Side-chain recognition between a minibinder and a DUF4878 domain-containing protein

The starting design is a helical minibinder of 92 residues: QALALLGEESEEDRRNLLYLFRELAKSPEVREALREYVENGGDEESVEKARKAVFKQVKPIIANDVKLFIAYARFLMKNGWEGVLDVIAELM

Its target is a DUF4878 domain-containing protein from Pseudonocardiaceae: MRYMPAVAVFCVLGGLTACGSDQPVANSPTSSAVNSPTSAPVAASTTTDPSAEIEAAVRAYSDAYLNGQGEAYDMLSVRCKERMTRLSFIELVTLAKQTLGPQQISTFKIDQQAGDLARVTYTYAAKPEIDQRSEPWVREDAVWKQDDC

The two are predicted to dock like this:
């Protein structure tokens, strides 16, 4: 491998900054996040809260991964799929199930969201070693995908 | 040289990866598959055979070691099978 992009942060080692091997976008001109209504203004769409969509996708990915389910591969972005084959990914989730087993996300937050890009931080009370900080997610074809590769 | 890939890891991850890769390099099945991988110039069939041999042995070595798993998974995701196989081959 002749060319390697610099890996910015090691999230799993309890690094001082957010994890993520790739951070292609640092400065988005669109900075506003929509999260003002704490009251339940459920007038428009009760099934499509943008924050809830990201959280549901993250929880589904985490559950599939830690249960050794190869279907988690389909929750990866196109960019991440190009870096790892389905077969190799299945081996990784098999090891994750063996080593960690099922774990529930105990806290979840969206660090920032700009259009089809988001960064999330989530923790596992029973296994804080696998906490994810500033993990990149991307929306592709209206579906949020894990983009940390 | 493939060992240089470990220089990009944290000290803790590098230590864990060296332990793992050295243990893998001791396995006769892994050693045979890696020899074929090197001799065949990393063709698709030899990569697949080496990957299977490595995975078979990596499972009991990692066992329940969360930090070892994390280091391995990150390294594999970042460097691909070429990176993993080339480092193990250099440690043989």
């Amino acid at each position: 491998m002749r060319y390697m992009p610099a890996v910015a942060v090691f999230c799993v080692l309890g690094g001082l900054t957010a994890c993520g091997s790739d951070q292609p976008v640092a400065n988005s001109p669109t900075s506003s996040a929509v999260n003002s209504p704490t009251s339940a203004p459920v007038a428009a769409s009760t099934t499509t809260d943008p924050s809830a969509e990201i959280e549901a996708a993250v929880r589904a990915y985490s559950d599939a991964y830690l249960n050794g389910q190869g279907e988690a591969y389909d929750m990866l972005s196109v960019r991440c799929k190009e870096r790892m084959t389905r077969l190799s990914f299945i081996e990784l989730v098999t090891l994750a199930k063996q080593t960690l087993g099922p774990q529930q996300i105990s806290t979840f937050k969206i660090d920032q969201q700009a259009g089809d890009l988001a960064r999330v931080t989530y923790t596992y009370a029973a296994k804080p070693e696998i906490d994810q900080r500033s993990e990149p997610w991307v929306r592709e074809d209206a579906v949020w995908k894990q983009d940390d590769c | 040289q493939a060992l240089a890939l470990l220089g990009e890891e944290s000290e803790e991850d590098r230590r864990n990866l060296l332990y793992l890769f050295r243990e893998l390099a001791k396995s006769p099945e892994v050693r045979e598959a890696l020899r074929e991988y090197v001799e065949n110039g990393g063709d698709e069939e030899s990569v697949e055979k080496a990957r299977k041999a490595v995975f078979k042995q990596v499972k009991p070595i990692i066992a329940n070691d969360v930090k070892l798993f994390i280091a391995y998974a990150r390294f594999l995701m970042k460097n691909g099978w070429e990176g993993v196989l080339d480092v193990i081959a250099e440690l043989m």

The binder sits mainly on its fourth and fifth helices. Its F55, V58, F69 and Y72 gather around target L95, its R51 forms a salt bridge with target E91, and its M77 meets target M84. All structures and effects described here are computed predictions, untested by experiment. Each variant is compared with its parent, the best design so far.

1. As I read it, E to R at position 8 with F to V at position 69 is a predicted loss for binding. Neither residue at position 8 holds a steady contact. V69 keeps target L95 and T99 but loses A96 and L100, suggesting that valine is too short.

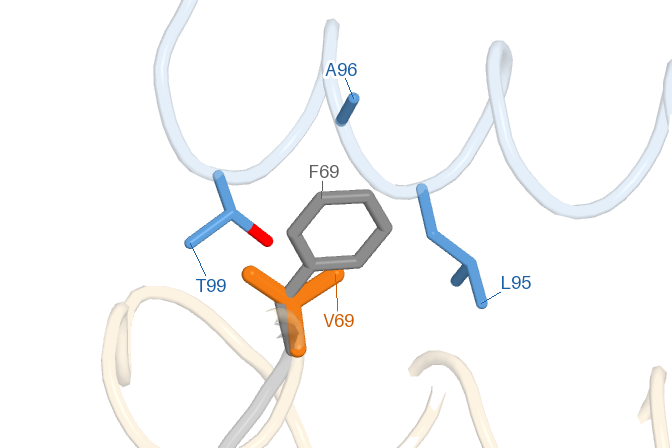
F to V at position 69 near target L95, A96 and T99, with the old binder overlaid on the new pose (old side chain gray, new orange, target blue). In every panel, a dashed line is a polar contact in that particular model; a bond that most other predictions lack is treated as absent in the text.

2. When introduced together, N to I at position 64 and F to L at position 69 greatly impair predicted binding. I64 gives up faint contacts with target Q98 and T99, and L69 loses target A96. The binder shifts, and its A63 loses backbone hydrogen bonds to Q98 and T99. Either mutation could be responsible.

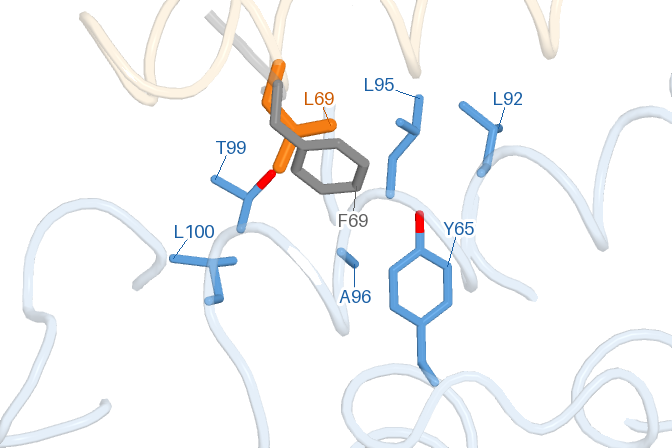
F to L at position 69, near target L95, A96, T99 and L100.

3. E to D at position 48 with R to A at position 51 weakens predicted affinity. Either acid merely grazes target L87. Alanine gives up arginine's packing on L87 and its salt bridge to target E91, the likelier cost.

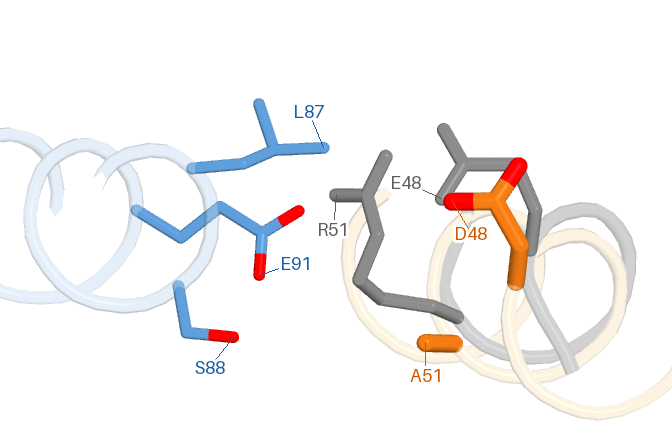
R to A at position 51 and E to D at position 48, near target L87, S88 and E91.

4. The complex bearing A to S at position 63 is predicted to be about as tight as the parent's, and the parent stays. The binder moves, but the hydrogen bonds to target Q98 and T99 persist, plausibly because they use backbone atoms.

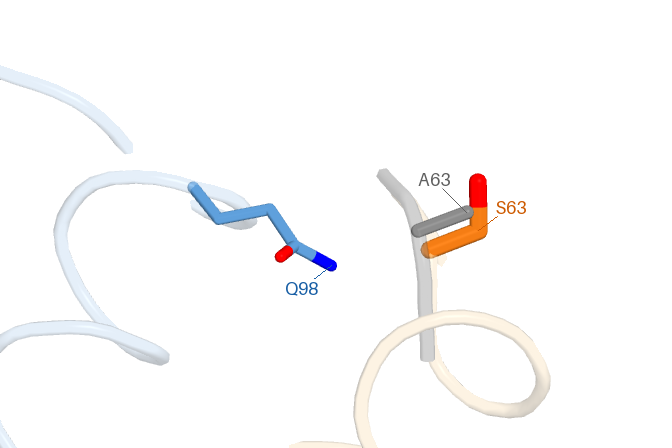
A to S at position 63, beside target Q98.

5. The way I see it, V to R at position 66 with F to W at position 69 is a large predicted loss for binding. Both parent residues touch target T99 and L100. Larger replacements may crowd this patch, but the variant cannot be placed reliably, so its contacts are unknown.

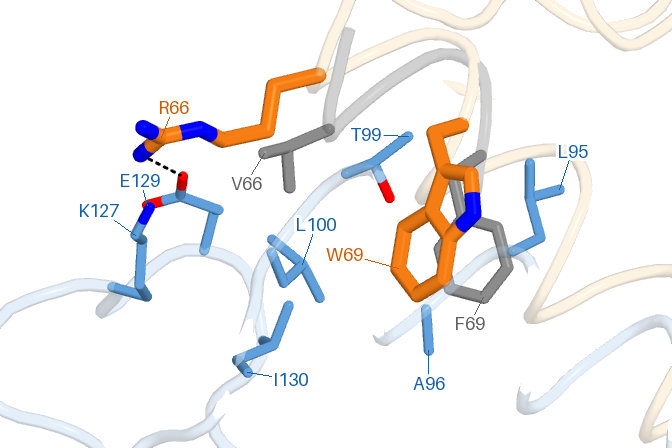
F to W at position 69 and V to R at position 66, near target T99, L100 and E129.

6. In this binder, R to K at position 51 with M to I at position 77 impairs modelled binding. In a shifted pose, I77 keeps target M84 and adds L92, while K51 loses target L87 and E91. Positive charge alone may not replace arginine's reach.

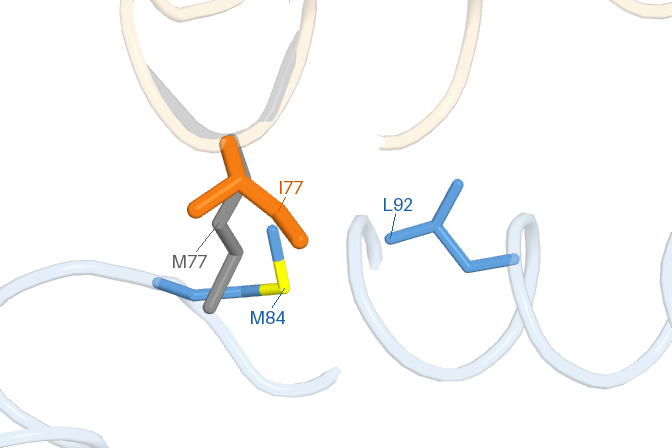
M to I at position 77 near target M84 and L92, with the old binder overlaid on the new pose.

7. F to I at position 69 weakens predicted affinity. Isoleucine keeps target L95, T99 and L100 but loses A96, and binder A63 loses its hydrogen bond to target Q98. This lone mutation suggests that the flat ring fits better than a branched chain.

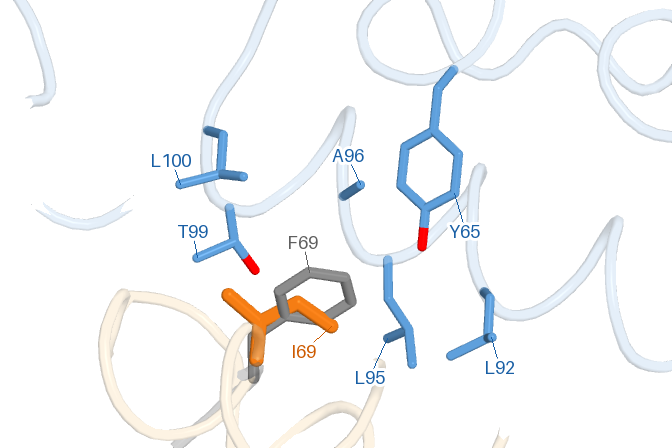
F to I at position 69, near target L95, A96, T99 and L100.

8. With E to Q at position 8 and F to H at position 69, the complex is expected to be far looser. Position 8 stays unengaged. Binder I62 gains target T99, and binder R51 leaves target L87. Histidine keeps phenylalanine's partners, so the trouble may be its polarity in a largely nonpolar patch.

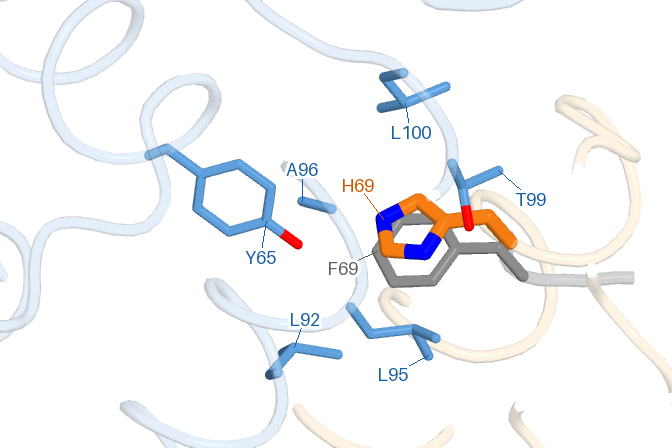
F to H at position 69, near target L95, A96, T99 and L100.

9. I read L to G at position 5 with E to D at position 8 as roughly neutral for predicted binding, and neither is kept. Neither position has a steady target contact before or after, though the binder shifts and its R51 leaves target L87.

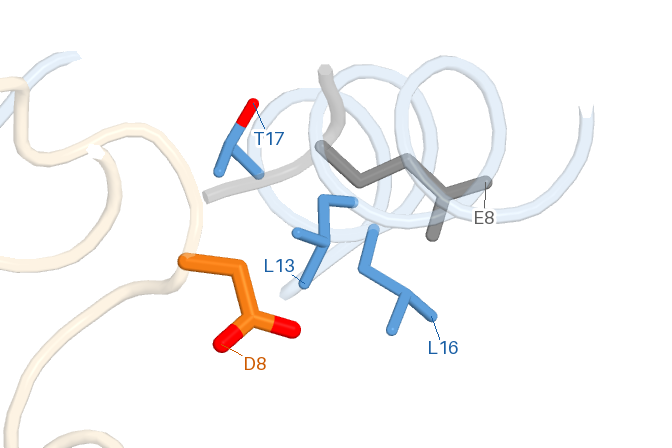
E to D at position 8 with target L13, L16 and T17, the old binder overlaid on the new pose.

10. Introduced together, K to L at position 59 and F to M at position 69 impair predicted binding. L59 keeps lysine's contacts and adds packing on target Q98, and the repositioned binder's I62 reaches target L95. M69 loses target A96, which may outweigh those additions.

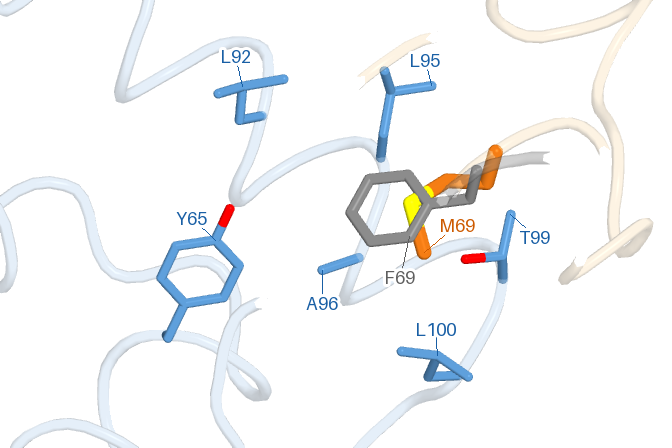
F to M at position 69, near target L95, A96, T99 and L100.

11. E to Q at position 8 with F to D at position 55 improves predicted affinity, and this variant becomes the parent. Position 8 still has no steady partner. D55 loses target T94 and L95 and lies against the like-charged E91, while binder R51 leaves target L87. These contacts do not explain the gain.

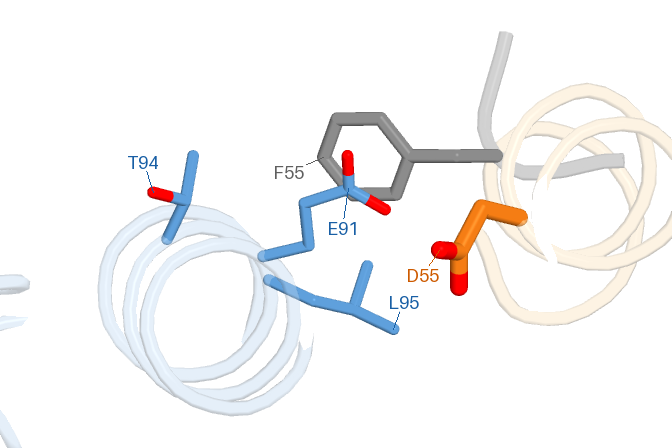
F to D at position 55, near target E91, T94 and L95.

12. The complex bearing R to Q at position 74 and M to Q at position 77 is predicted to be looser. Position 74 has no steady contact either way. In this parent, M77 nestles among target L76, M84, F89, L92 and C149. Q77 keeps M84 and C149 and hydrogen-bonds to the backbone of target D148, apparently a poor exchange for nonpolar packing.

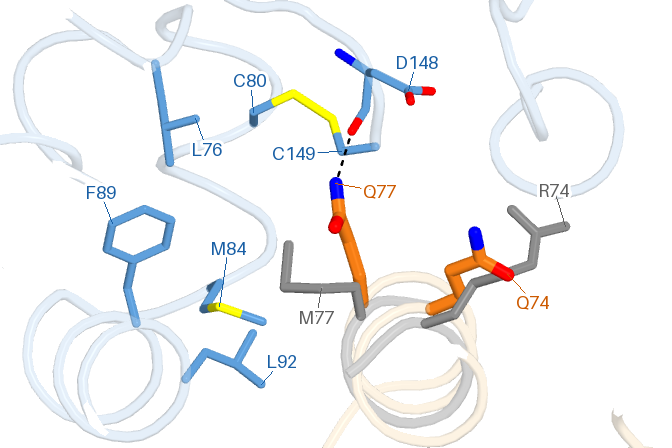
M to Q at position 77 and R to Q at position 74, with target M84, F89, L92, D148 and C149.

13. To my eye, R to Y at position 74 with M to W at position 77 is a predicted loss for binding. Position 74 remains unengaged. W77 trades target L76, F89 and L92 for A6 and C80, and binder F69, Y72 and A73 all lose target L92. Tryptophan may be too bulky for methionine's niche.

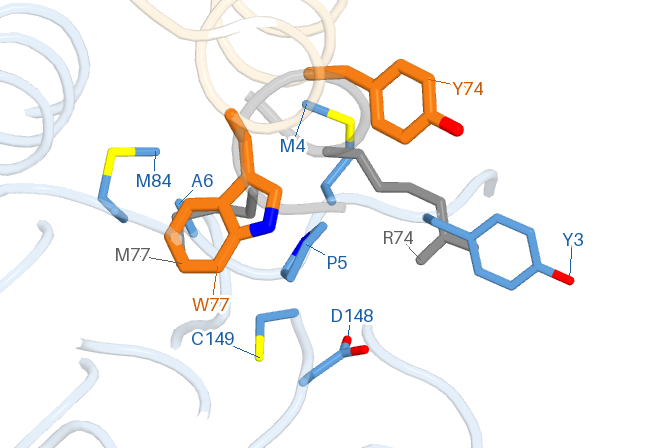
M to W at position 77 and R to Y at position 74, with target A6, M84 and C149.

14. When introduced into this binder, W to I at position 81 improves predicted binding and is carried forward. Tryptophan's hydrogen bond to target S88 gives way to a glancing touch. Binder R51 and I62 gain target L87 and L95 respectively, while binder Y72 and K78 lose target L92 and R83. The smaller residue may let the fourth helix settle better.

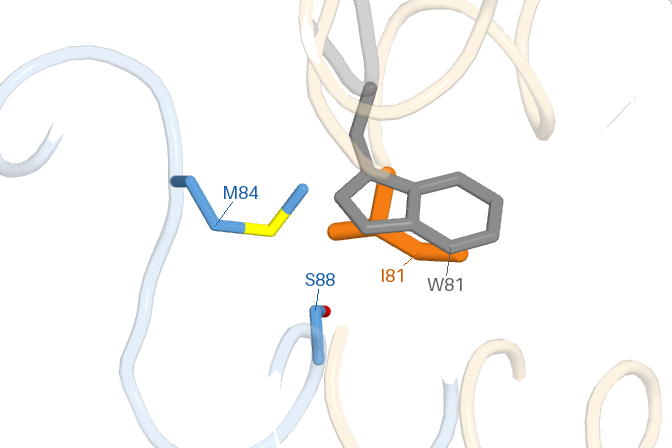
W to I at position 81, near target M84 and S88.

15. R to Y at position 51 with A to M at position 63 sharply weakens predicted affinity. Y51 exchanges target L87 for S88 and E91, hydrogen-bonding to the latter. M63 loses the backbone bonds to target Q98 and T99, and binder F69 loses target Y65. Either replacement may disturb the fit.

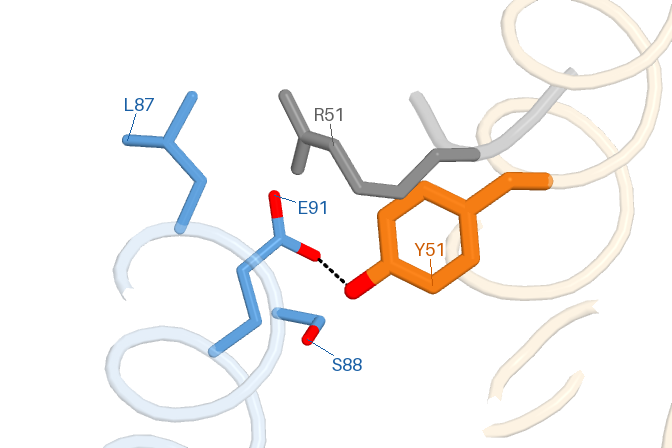
R to Y at position 51, near target L87, S88 and E91.

16. With E to L at position 48 and D to N at position 65, the modelled complex is looser than the parent's. L48 loses a faint contact with target L87, position 65 still grazes target T99, and binder I62 leaves target L95. Such small changes offer no clear cause.

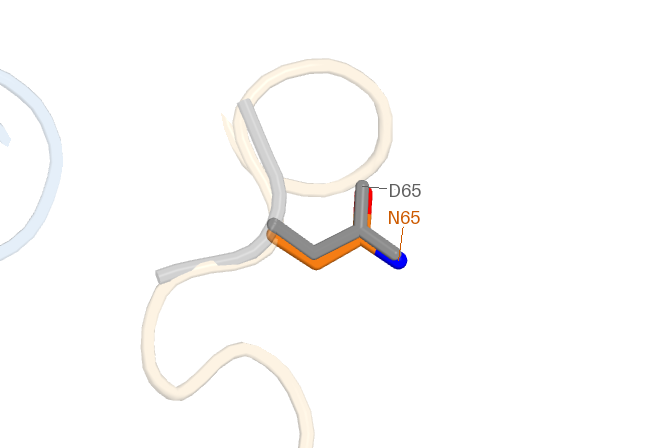
D to N at position 65, with no target residue near enough to draw.

17. The way I see it, D to F at position 55 with D to S at position 65 is a predicted gain for binding, and both are kept. F55 regains target T94 and L95, while S65, like aspartate, only brushes target T99. Binder R51 recovers its salt bridge to target E91 and binder V58 meets L95, though binder A63 loses its backbone bonds. Removing negative charge beside E91 may help, but neither mutation is tested alone.

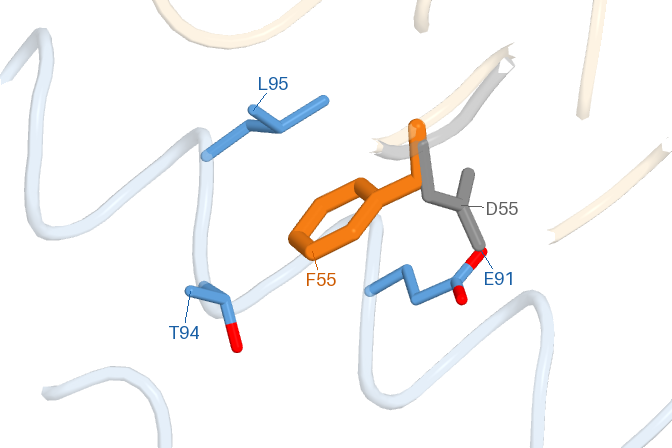
D to F at position 55, near target E91, T94 and L95.

18. The complex bearing A to S at position 63 and M to Y at position 77 is expected to be looser. S63 restores backbone bonds to target Q98 and T99, while binder I62 loses its own to T99. Y77 loses target L76 and F89. Since serine was neutral earlier, tyrosine is the likelier cause.

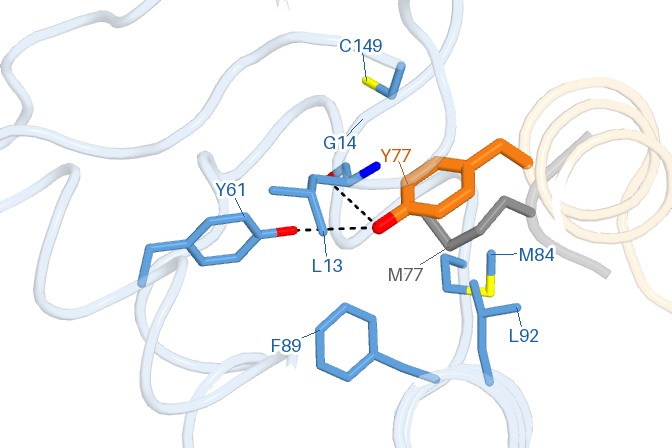
M to Y at position 77, near target M84, F89, L92 and C149.

The best design overall is variant 17: QALALLGQESEEDRRNLLYLFRELAKSPEVREALREYVENGGDEESVEKARKAVFKQVKPIIANSVKLFIAYARFLMKNGIEGVLDVIAELM

It carries E to Q at position 8, D to S at position 65 and W to I at position 81, with position 55 back at phenylalanine. Its interface is modelled with confidence, and its predicted binding is far better than the starting design's.

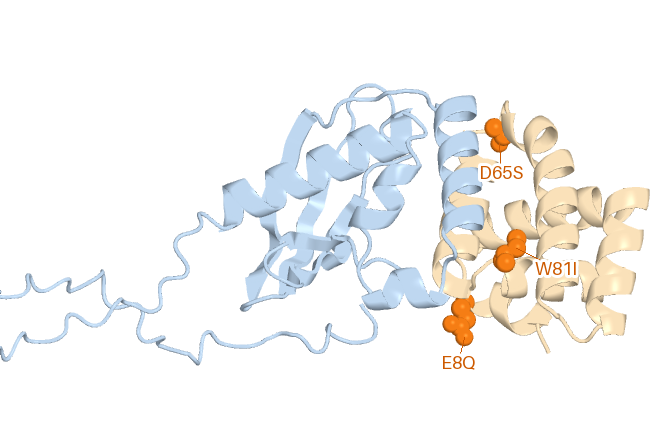
The final complex, with the target pale blue, the binder pale orange and side chains that differ from the start as orange spheres.

The predictions favor a nonpolar core, with binder F69 against target Y65, L92, L95, A96, T99 and L100, and a flexible M77 among target L76, M84, F89, L92 and C149. Binder F55, V58, K59 and Y72 surround target L95, although aspartate also appears at position 55 in an improved variant. At the edges, the predictions favor arginine at binder position 51, facing target L87 and E91, a small residue at 63, and isoleucine over tryptophan at 81. Judging mostly from paired mutations, the changes to avoid are aliphatic, polar or larger residues at 69, polar, branched or aromatic residues at 77, and loss of the arginine at 51.